# Editing a nanobody against SufE

The target is the Fe-S metabolism protein SufE from Eggerthellaceae.

Target sequence: MGNVQKSIAELQDKIVDDFLAIGDPLSQYEYLLEFAASLPKLDAQNKIDENLVEGCQSRVWLILECKNDRLSLTADSDTLIVRGILNLLIEILDGQSCSEVAAADLYFLREANLMMTFNEARRKGIGSAIASIKAYAASQTNLG

Starting nanobody, numbered sequentially along the chain: EVQLVESGGGLVQAGGSLRLSCVASGIDIRRSAYAWYRQPPGNERDWVATIIFKYTKYADSVKGRFTVSRDNAKNTLYLQMNSLEPEDTATYYCWDRRNDIWGQGTLVTVSS

Modelled complex:
Amino acid sequence: MGNVQKSIAELQDKIVDDFLAIGDPLSQYEYLLEFAASLPKLDAQNKIDENLVEGCQSRVWLILECKNDRLSLTADSDTLIVRGILNLLIEILDGQSCSEVAAADLYFLREANLMMTFNEARRKGIGSAIASIKAYAASQTNLG
Amino acid sequence: EVQLVESGGGLVQAGGSLRLSCVASGIDIRRSAYAWYRQPPGNERDWVATIIFKYTKYADSVKGRFTVSRDNAKNTLYLQMNSLEPEDTATYYCWDRRNDIWGQGTLVTVSS
Repeated sequence: MGNVQKSIAELQDKIVDDFLAIGDPLSQYEYLLEFAASLPKLDAQNKIDENLVEGCQSRVWLILECKNDRLSLTADSDTLIVRGILNLLIEILDGQSCSEVAAADLYFLREANLMMTFNEARRKGIGSAIASIKAYAASQTNLG
Repeated sequence: EVQLVESGGGLVQAGGSLRLSCVASGIDIRRSAYAWYRQPPGNERDWVATIIFKYTKYADSVKGRFTVSRDNAKNTLYLQMNSLEPEDTATYYCWDRRNDIWGQGTLVTVSS
């Protein structure tokens, strides 16, 4: 028996605890920028319209694959703070069961107060990105 | 493989100083929360200090004497221990809170 993948809920809870332990919004924003800085940039070949999330003012590219009920999630954005959120989404969702991703509630955004640092357009764009990920994951599952 | 390896422990006279290192491999220390714990002989592990990003917190018993820090380029956490007392004698562990990974520990003995 190898190590068991931590669940989507467990990963979210640890992220929430870390952000809440920091406490103040400015420092939480600065911490989120560390996630933005560490997100690998997509190759230019993958920054194509076919990978864009629709309905976002920020450009958000998603590359999604589901193999053997395991999600592969790669992402990028032209907006620094959105890259931070995308990197957190990757930490939570990459390698998870596609059926579990489809059903997941991504409450970490609310509970860590991450959306407080975003304007209305960015909140909507992040929501669109999450909806795209979950819709893709659902399309790849055989729910009995 | 994700590992944490502590070093820098040893024998030191009361009033002395030591710096412990915790070298991380397979993980990026910039984006996780870390803590130092210590286990005195025959006792349970006690929390010593926490570092999250650039924020630190300390147990009352070590506040003002111990300092946590990190070197992102070396992927290493440090615990600087000053004004050591015999009560500081323990095996010291670093812990990656997000991934729930412990190091194997390094022994610090503070003699009177």

All structures and binding outcomes here are computed predictions, and none comes from an assay.

## 1. I52K

The starting design is the first template. Its I52, in CDR2, rests against target I22. I52K is expected to lower affinity, and the template stays. The mutant has no reliable modelled placement. A charged lysine is probably a poor partner for the hydrocarbon side chain of target I22.

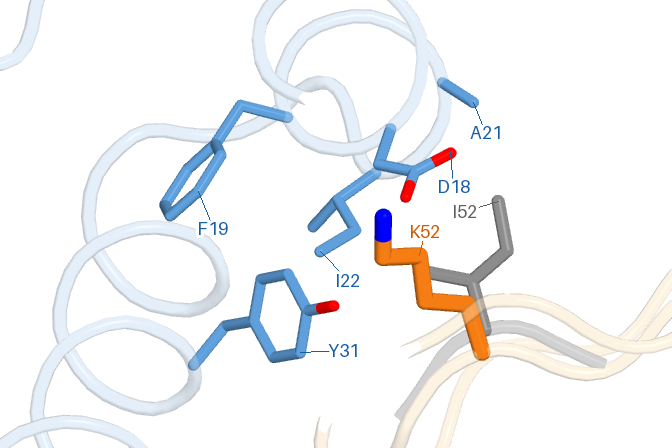
I52K overlaid on the template's pose near target D18, I22 and Y31, with the old side chain gray, the new one orange and target residues blue. In every panel, a dashed line is a polar contact in that particular model; the discussion ignores those that don't recur across predictions.

## 2. S32H, I52V, F53L, Y55R

In CDR1, binder S32 grazes target Y31. In CDR2, I52 contacts target I22, F53 lies against target E30, Y31 and E34, and Y55 contacts target I22 and hydrogen-bonds to target S27. Once these edits are introduced, the nanobody becomes a weaker predicted binder, so the template is retained. Its position on the target is uncertain. Smaller side chains at 52 and 53 may thin the nonpolar contact, but no edit is isolated.

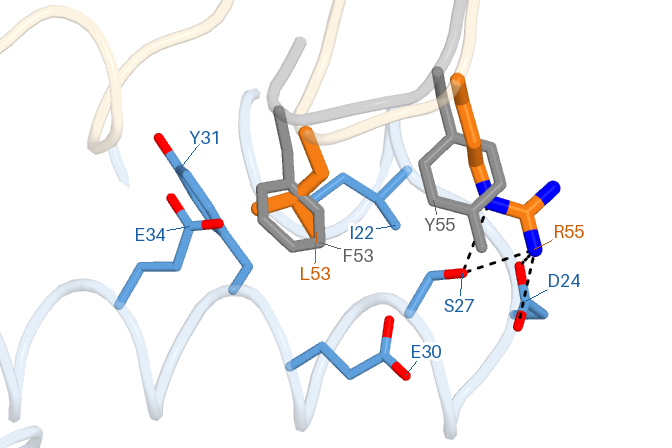
F53L and Y55R near target I22, S27, E30, Y31 and E34.

## 3. N99R

Binder N99, in CDR3, makes only marginal contact with target K6. Predicted affinity following N99R increases relative to the template, and the mutant becomes the new template. R99 forms a salt bridge with target E91. Arginine's length and positive charge likely let a nearly idle position reach this acidic side chain.

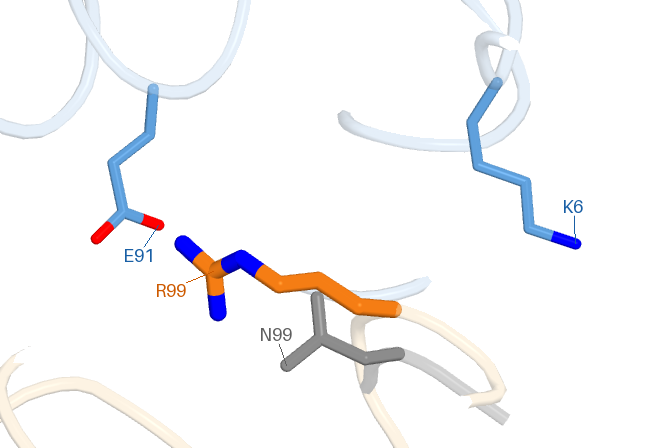
N99R with target K6 and E91.

## 4. R97Y

Binder R97, in CDR3, has a backbone hydrogen bond to target K14 and a salt bridge with target D18. When R97Y is put into the binder, predicted affinity falls sharply, and the edit is dropped. No dependable complex emerges. Neutral tyrosine cannot keep the salt bridge, and in this template apparently nothing compensates.

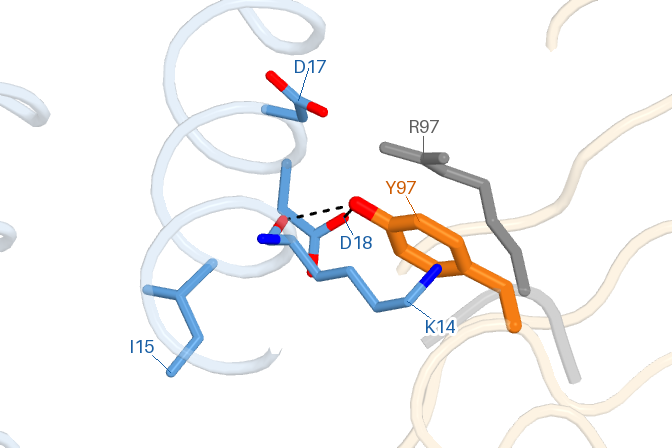
R97Y beside target K14, D17 and D18.

## 5. D28W, I52W, Y55L, D100Y

Binder D28, in CDR1, brushes target S38. I52 sits against target D18, I22 and Y31, Y55 against target S27, and D100, in CDR3, forms a salt bridge with target K6. These edits greatly weaken modelled binding, leaving the template unchanged. The binding mode is unresolved. Crowding by tryptophan at 52 and loss of the charge pair at 100 are plausible causes that cannot be separated here.

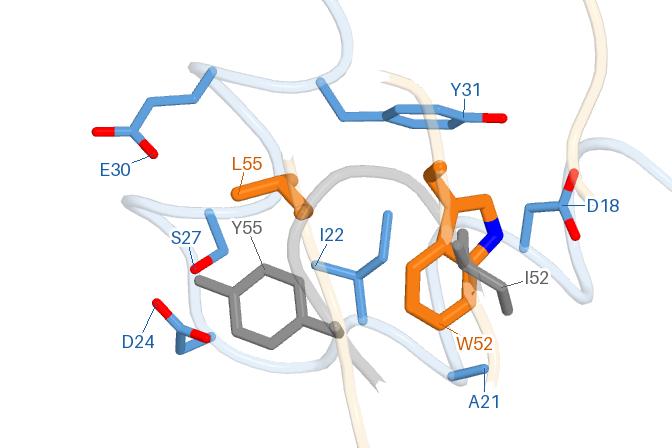
I52W and Y55L near target D18, I22, S27 and Y31.

## 6. R31I

Binder R31, in CDR1, contacts target F35 and S38, hydrogen-bonds to S38 and forms a salt bridge with target E91. It also has a backbone hydrogen bond to target Y31. R31I is expected to raise affinity substantially and is carried forward.

I31 keeps the backbone bond and nestles against target E34, F35 and S38. Binder D28 now hydrogen-bonds to target S38, and binder Y55 reaches target A21. A compact hydrophobic side chain probably suits the surface around the F35 ring better than arginine does. The lost salt bridge may matter little because binder R98 and R99 also pair with E91.

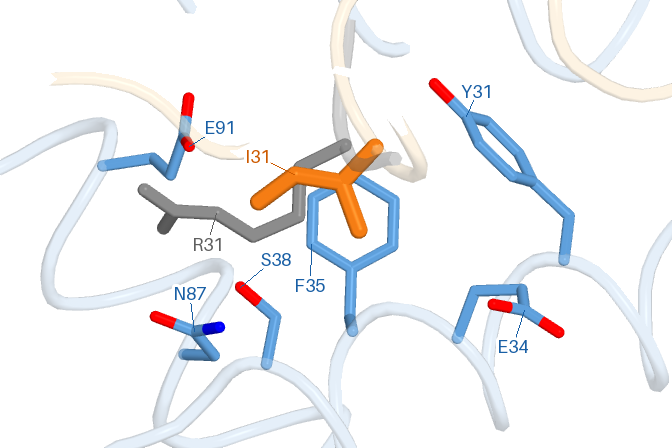
R31I with target Y31, E34, F35, S38 and E91.

## 7. R30G, R98Y

Binder R30, in CDR1, skims target Y31, E34, A37 and S38. R98, in CDR3, lies against target I15, forms salt bridges with target D18 and E91, and hydrogen-bonds to target Y31. With both edits, the nanobody becomes a much weaker predicted binder, and neither is kept. It has no well-defined placement. Losing the charge at 98 is the likelier cause, although glycine could also loosen CDR1.

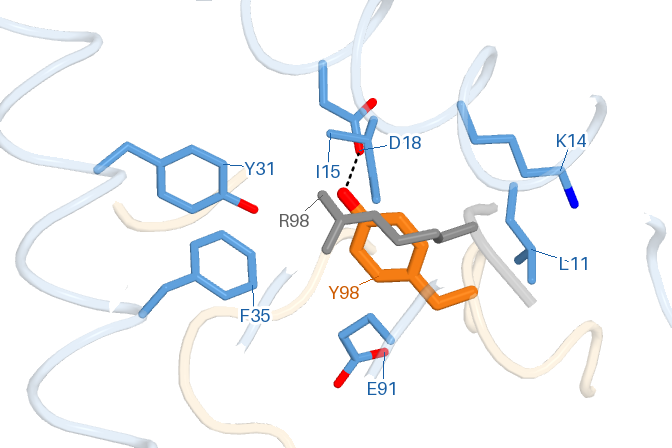
R98Y among target I15, D18, Y31 and E91.

## 8. R97Y with I31 present

In the current template, binder R97 still has its backbone bond to target K14 and its salt bridge with target D18. Predicted affinity following R97Y decreases greatly, and the template stands. Y97 only grazes target K14, D17 and D18. Binder I52 loses contact with target Y31, while binder Y55 leaves target A21 and hydrogen-bonds to target D24 and S27. The tyrosine seems to give up the salt bridge without seating itself, and CDR2 contacts shift as well.

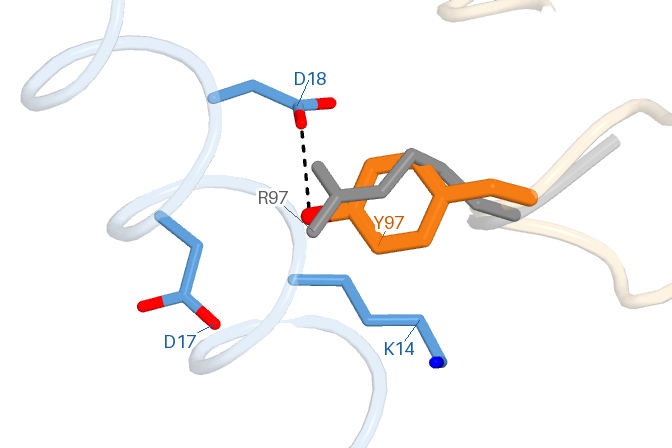
R97Y next to target K14, D17 and D18.

## 9. K54T, R97Q, R98G, I101L

Binder K54, in CDR2, forms a salt bridge with target E30. R97 pairs with target D18, R98 with target D18 and E91, and I101, in CDR3, lightly contacts target N3. When these edits enter the binder, predicted affinity falls steeply, so the set is discarded. The complex cannot be modelled with confidence. Removing so much positive charge opposite acidic target residues is a likely cause, though each edit's share is unknown.

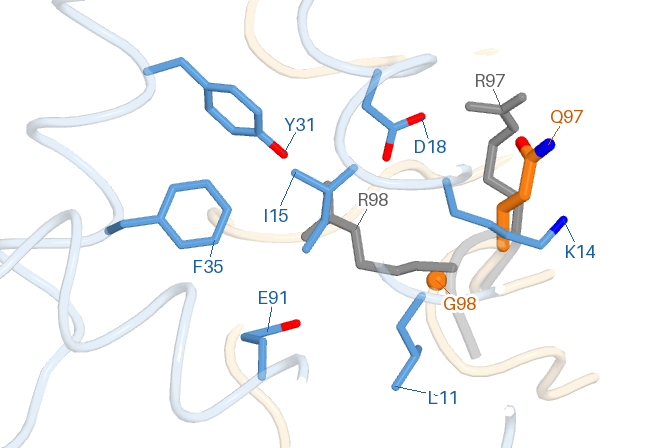
R97Q and R98G overlaid on the template's pose near target K14, I15, D18 and E91.

## 10. A33N, I52L, Y55V, R97Y

Binder A33, in CDR1, is just within reach of target D18. I52 contacts target D18, I22 and Y31, Y55 contacts target A21 and I22, and R97 bonds to target K14 and D18. Together these edits strengthen modelled binding, and the mutant becomes the template.

N33 contacts and hydrogen-bonds to target D18. L52 keeps the partners of isoleucine, V55 keeps target I22, and binder R30 settles against target A37. Y97 retains the backbone bond to target K14, lies along K14, D17 and D18, and hydrogen-bonds to D17.

R97Y alone is twice predicted to be harmful, so its effect appears to depend on its neighbours. N33 may supply the polar partner that target D18 loses, or the smaller V55 may let the binder sit differently. No single edit can be credited.

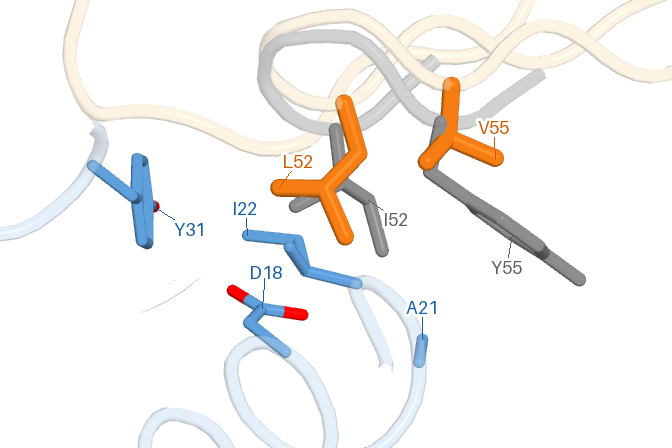
I52L and Y55V with target D18, A21, I22 and Y31.

## 11. Y97L, R99M

Binder Y97 lies along target K14, D17 and D18, hydrogen-bonding to K14 and D17, and R99 pairs with target E91. Y97L with R99M is expected to lower affinity markedly, and the template is retained. No trustworthy binding geometry is found. Both replacements are nonpolar and cannot reproduce the side-chain bonds to D17 and E91, so either could be responsible.

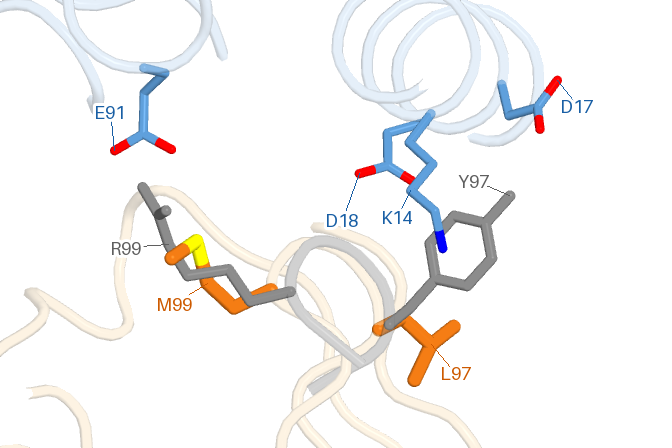
Y97L and R99M overlaid on the template's pose near target K14, D17, D18 and E91.

## 12. R98F

Binder R98 rests on target I15 and links target D18, Y31 and E91 through salt bridges and hydrogen bonding. Once R98F is introduced, the nanobody becomes a far weaker predicted binder, and R98 stays. The mutant's placement is uncertain. Phenylalanine offers bulk but no charge or side-chain hydrogen-bond donor, probably leaving these polar groups unsatisfied.

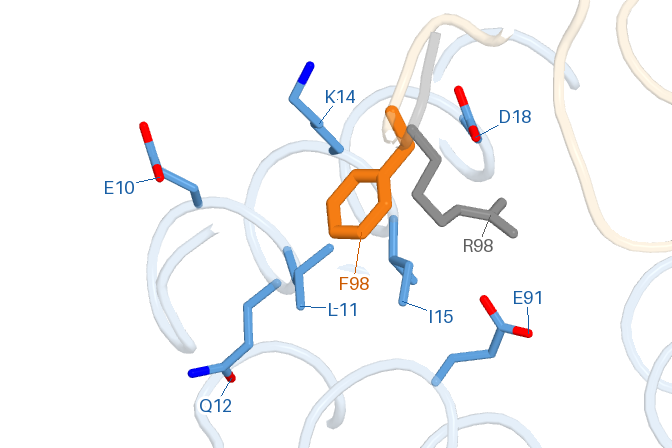
R98F overlaid on the template's pose near target I15, D18 and E91.

## 13. I29V

Binder I29, in CDR1, has no persistent contact with the target. Predicted affinity following I29V is roughly maintained, and the template keeps I29. V29 also stays clear of the target, while neighbouring R30 trades contact with target A37 for E34. A conservative trim away from the interface seems to matter little.

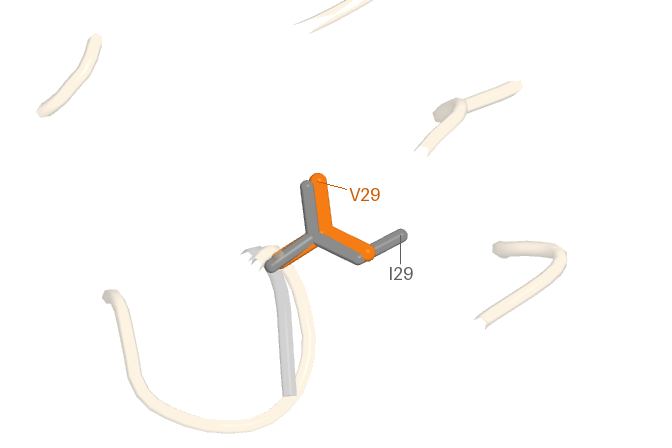
I29V, with no target residue close enough to draw.

## 14. K54L

Binder K54 forms a salt bridge with target E30. When K54L is put into the binder, predicted affinity falls considerably, and the edit is not adopted. The model gives no reliable arrangement of the complex. Leucine cannot pair with glutamate, so this isolated edit suggests that the salt bridge helps anchor CDR2.

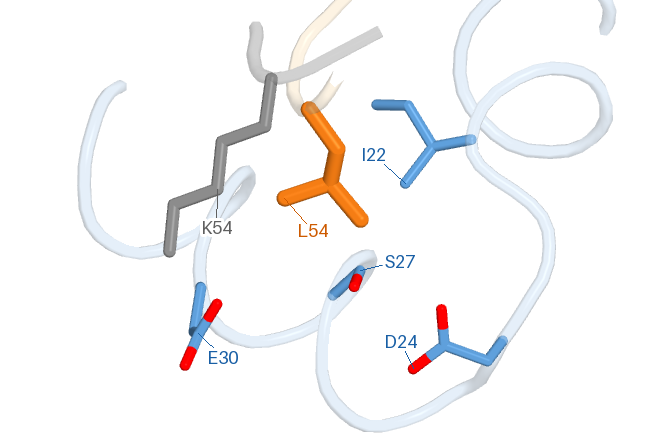
K54L overlaid on the template's pose near target S27 and E30.

## 15. Y34L, T56I

Neither binder Y34, in CDR1, nor T56, in CDR2, steadily contacts the target. The pair of edits strengthens modelled binding and enters the template. L34 and I56 likewise make no lasting target contact, but binder R99 gains a hydrogen bond to the backbone of target E91. Direct contacts at the edited positions do not explain the gain, which may reflect altered support for the loops by either edit.

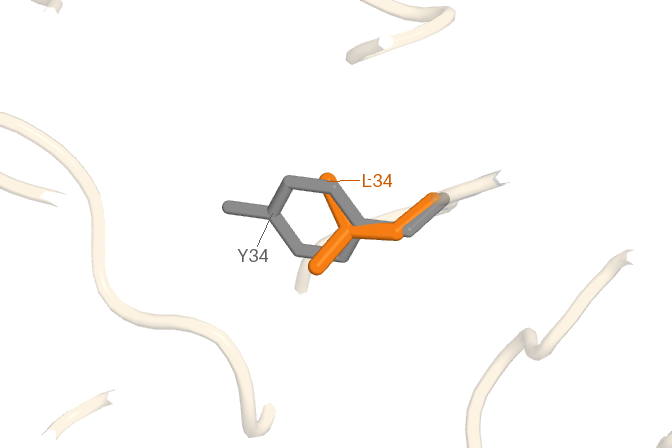
Y34L, with no target residue near enough to show.

## 16. R98L

Binder R98 still contacts target I15, pairs with target D18 and E91, and hydrogen-bonds to target Y31. R98L is expected to lower affinity drastically, so the template is unchanged. The mutant finds no convincing position on the target. Leucine could suit I15 but offers the polar residues nothing. With R98F, this suggests that neither aliphatic nor aromatic bulk can replace arginine's charged tip.

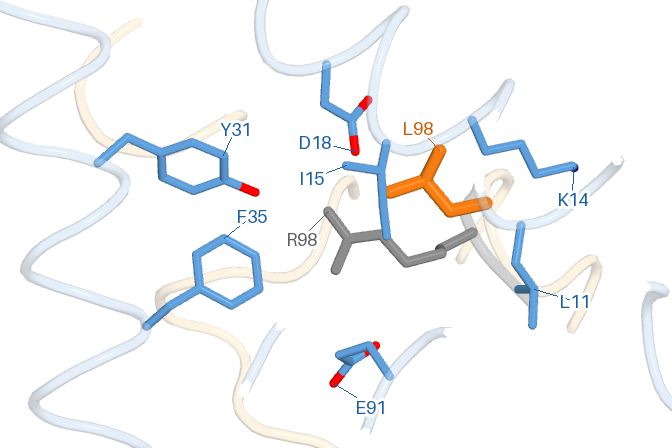
R98L overlaid on the template's pose among target I15, D18, Y31 and E91.

## 17. L52R

Binder L52 sits against target D18, I22 and Y31. Once L52R is introduced, the nanobody becomes a weaker predicted binder, and L52 is retained. R52 forms a salt bridge with target D18 and contacts A21 and I22, but no longer reaches Y31. Binder V55 also loses target I22. The new charge pair apparently does not repay the lost nonpolar contact, consistent with I52K.

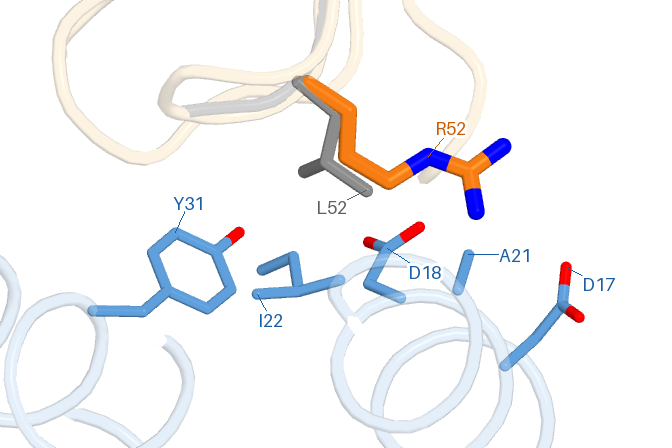
L52R with target D18, A21, I22 and Y31.

## Final design

Mutant 15 is the best overall, with a confidently modelled interface and much stronger predicted binding than the start. It carries R31I, A33N, Y34L, I52L, Y55V, T56I, R97Y and N99R.

Final sequence: EVQLVESGGGLVQAGGSLRLSCVASGIDIRISNLAWYRQPPGNERDWVATILFKVIKYADSVKGRFTVSRDNAKNTLYLQMNSLEPEDTATYYCWDYRRDIWGQGTLVTVSS

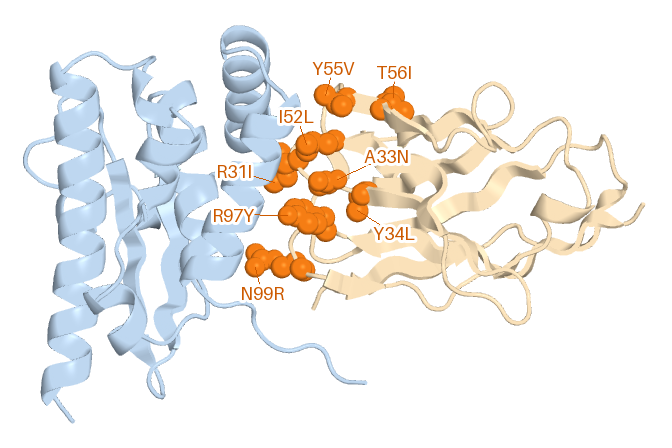
The whole final complex, with the target pale blue, the binder pale orange and side chains that differ from the start as orange spheres.

## What the predictions favor

The predictions favor positive side chains opposite the target's acidic residues: binder R98 between target D18 and E91, R99 at target E91, and K54 at target E30. They favor medium-sized aliphatic residues on the nonpolar patches, with isoleucine at binder position 31 against target F35, and leucine or isoleucine at 52 against target I22 and Y31. Binder F53 and V55 extend the contact around I22, while D28 bonds to target S38 and D100 pairs with target K6, although none of these is tested alone. Tyrosine at binder position 97 is favored only in the company of N33, L52 and V55, and otherwise arginine is preferred.

The edits to avoid are those that remove the positive charge at binder position 54 or 98, or place one at 52. A salt bridge is not always worth having on this target: at 31 and 52, the predictions prefer a well-fitted hydrophobic side chain.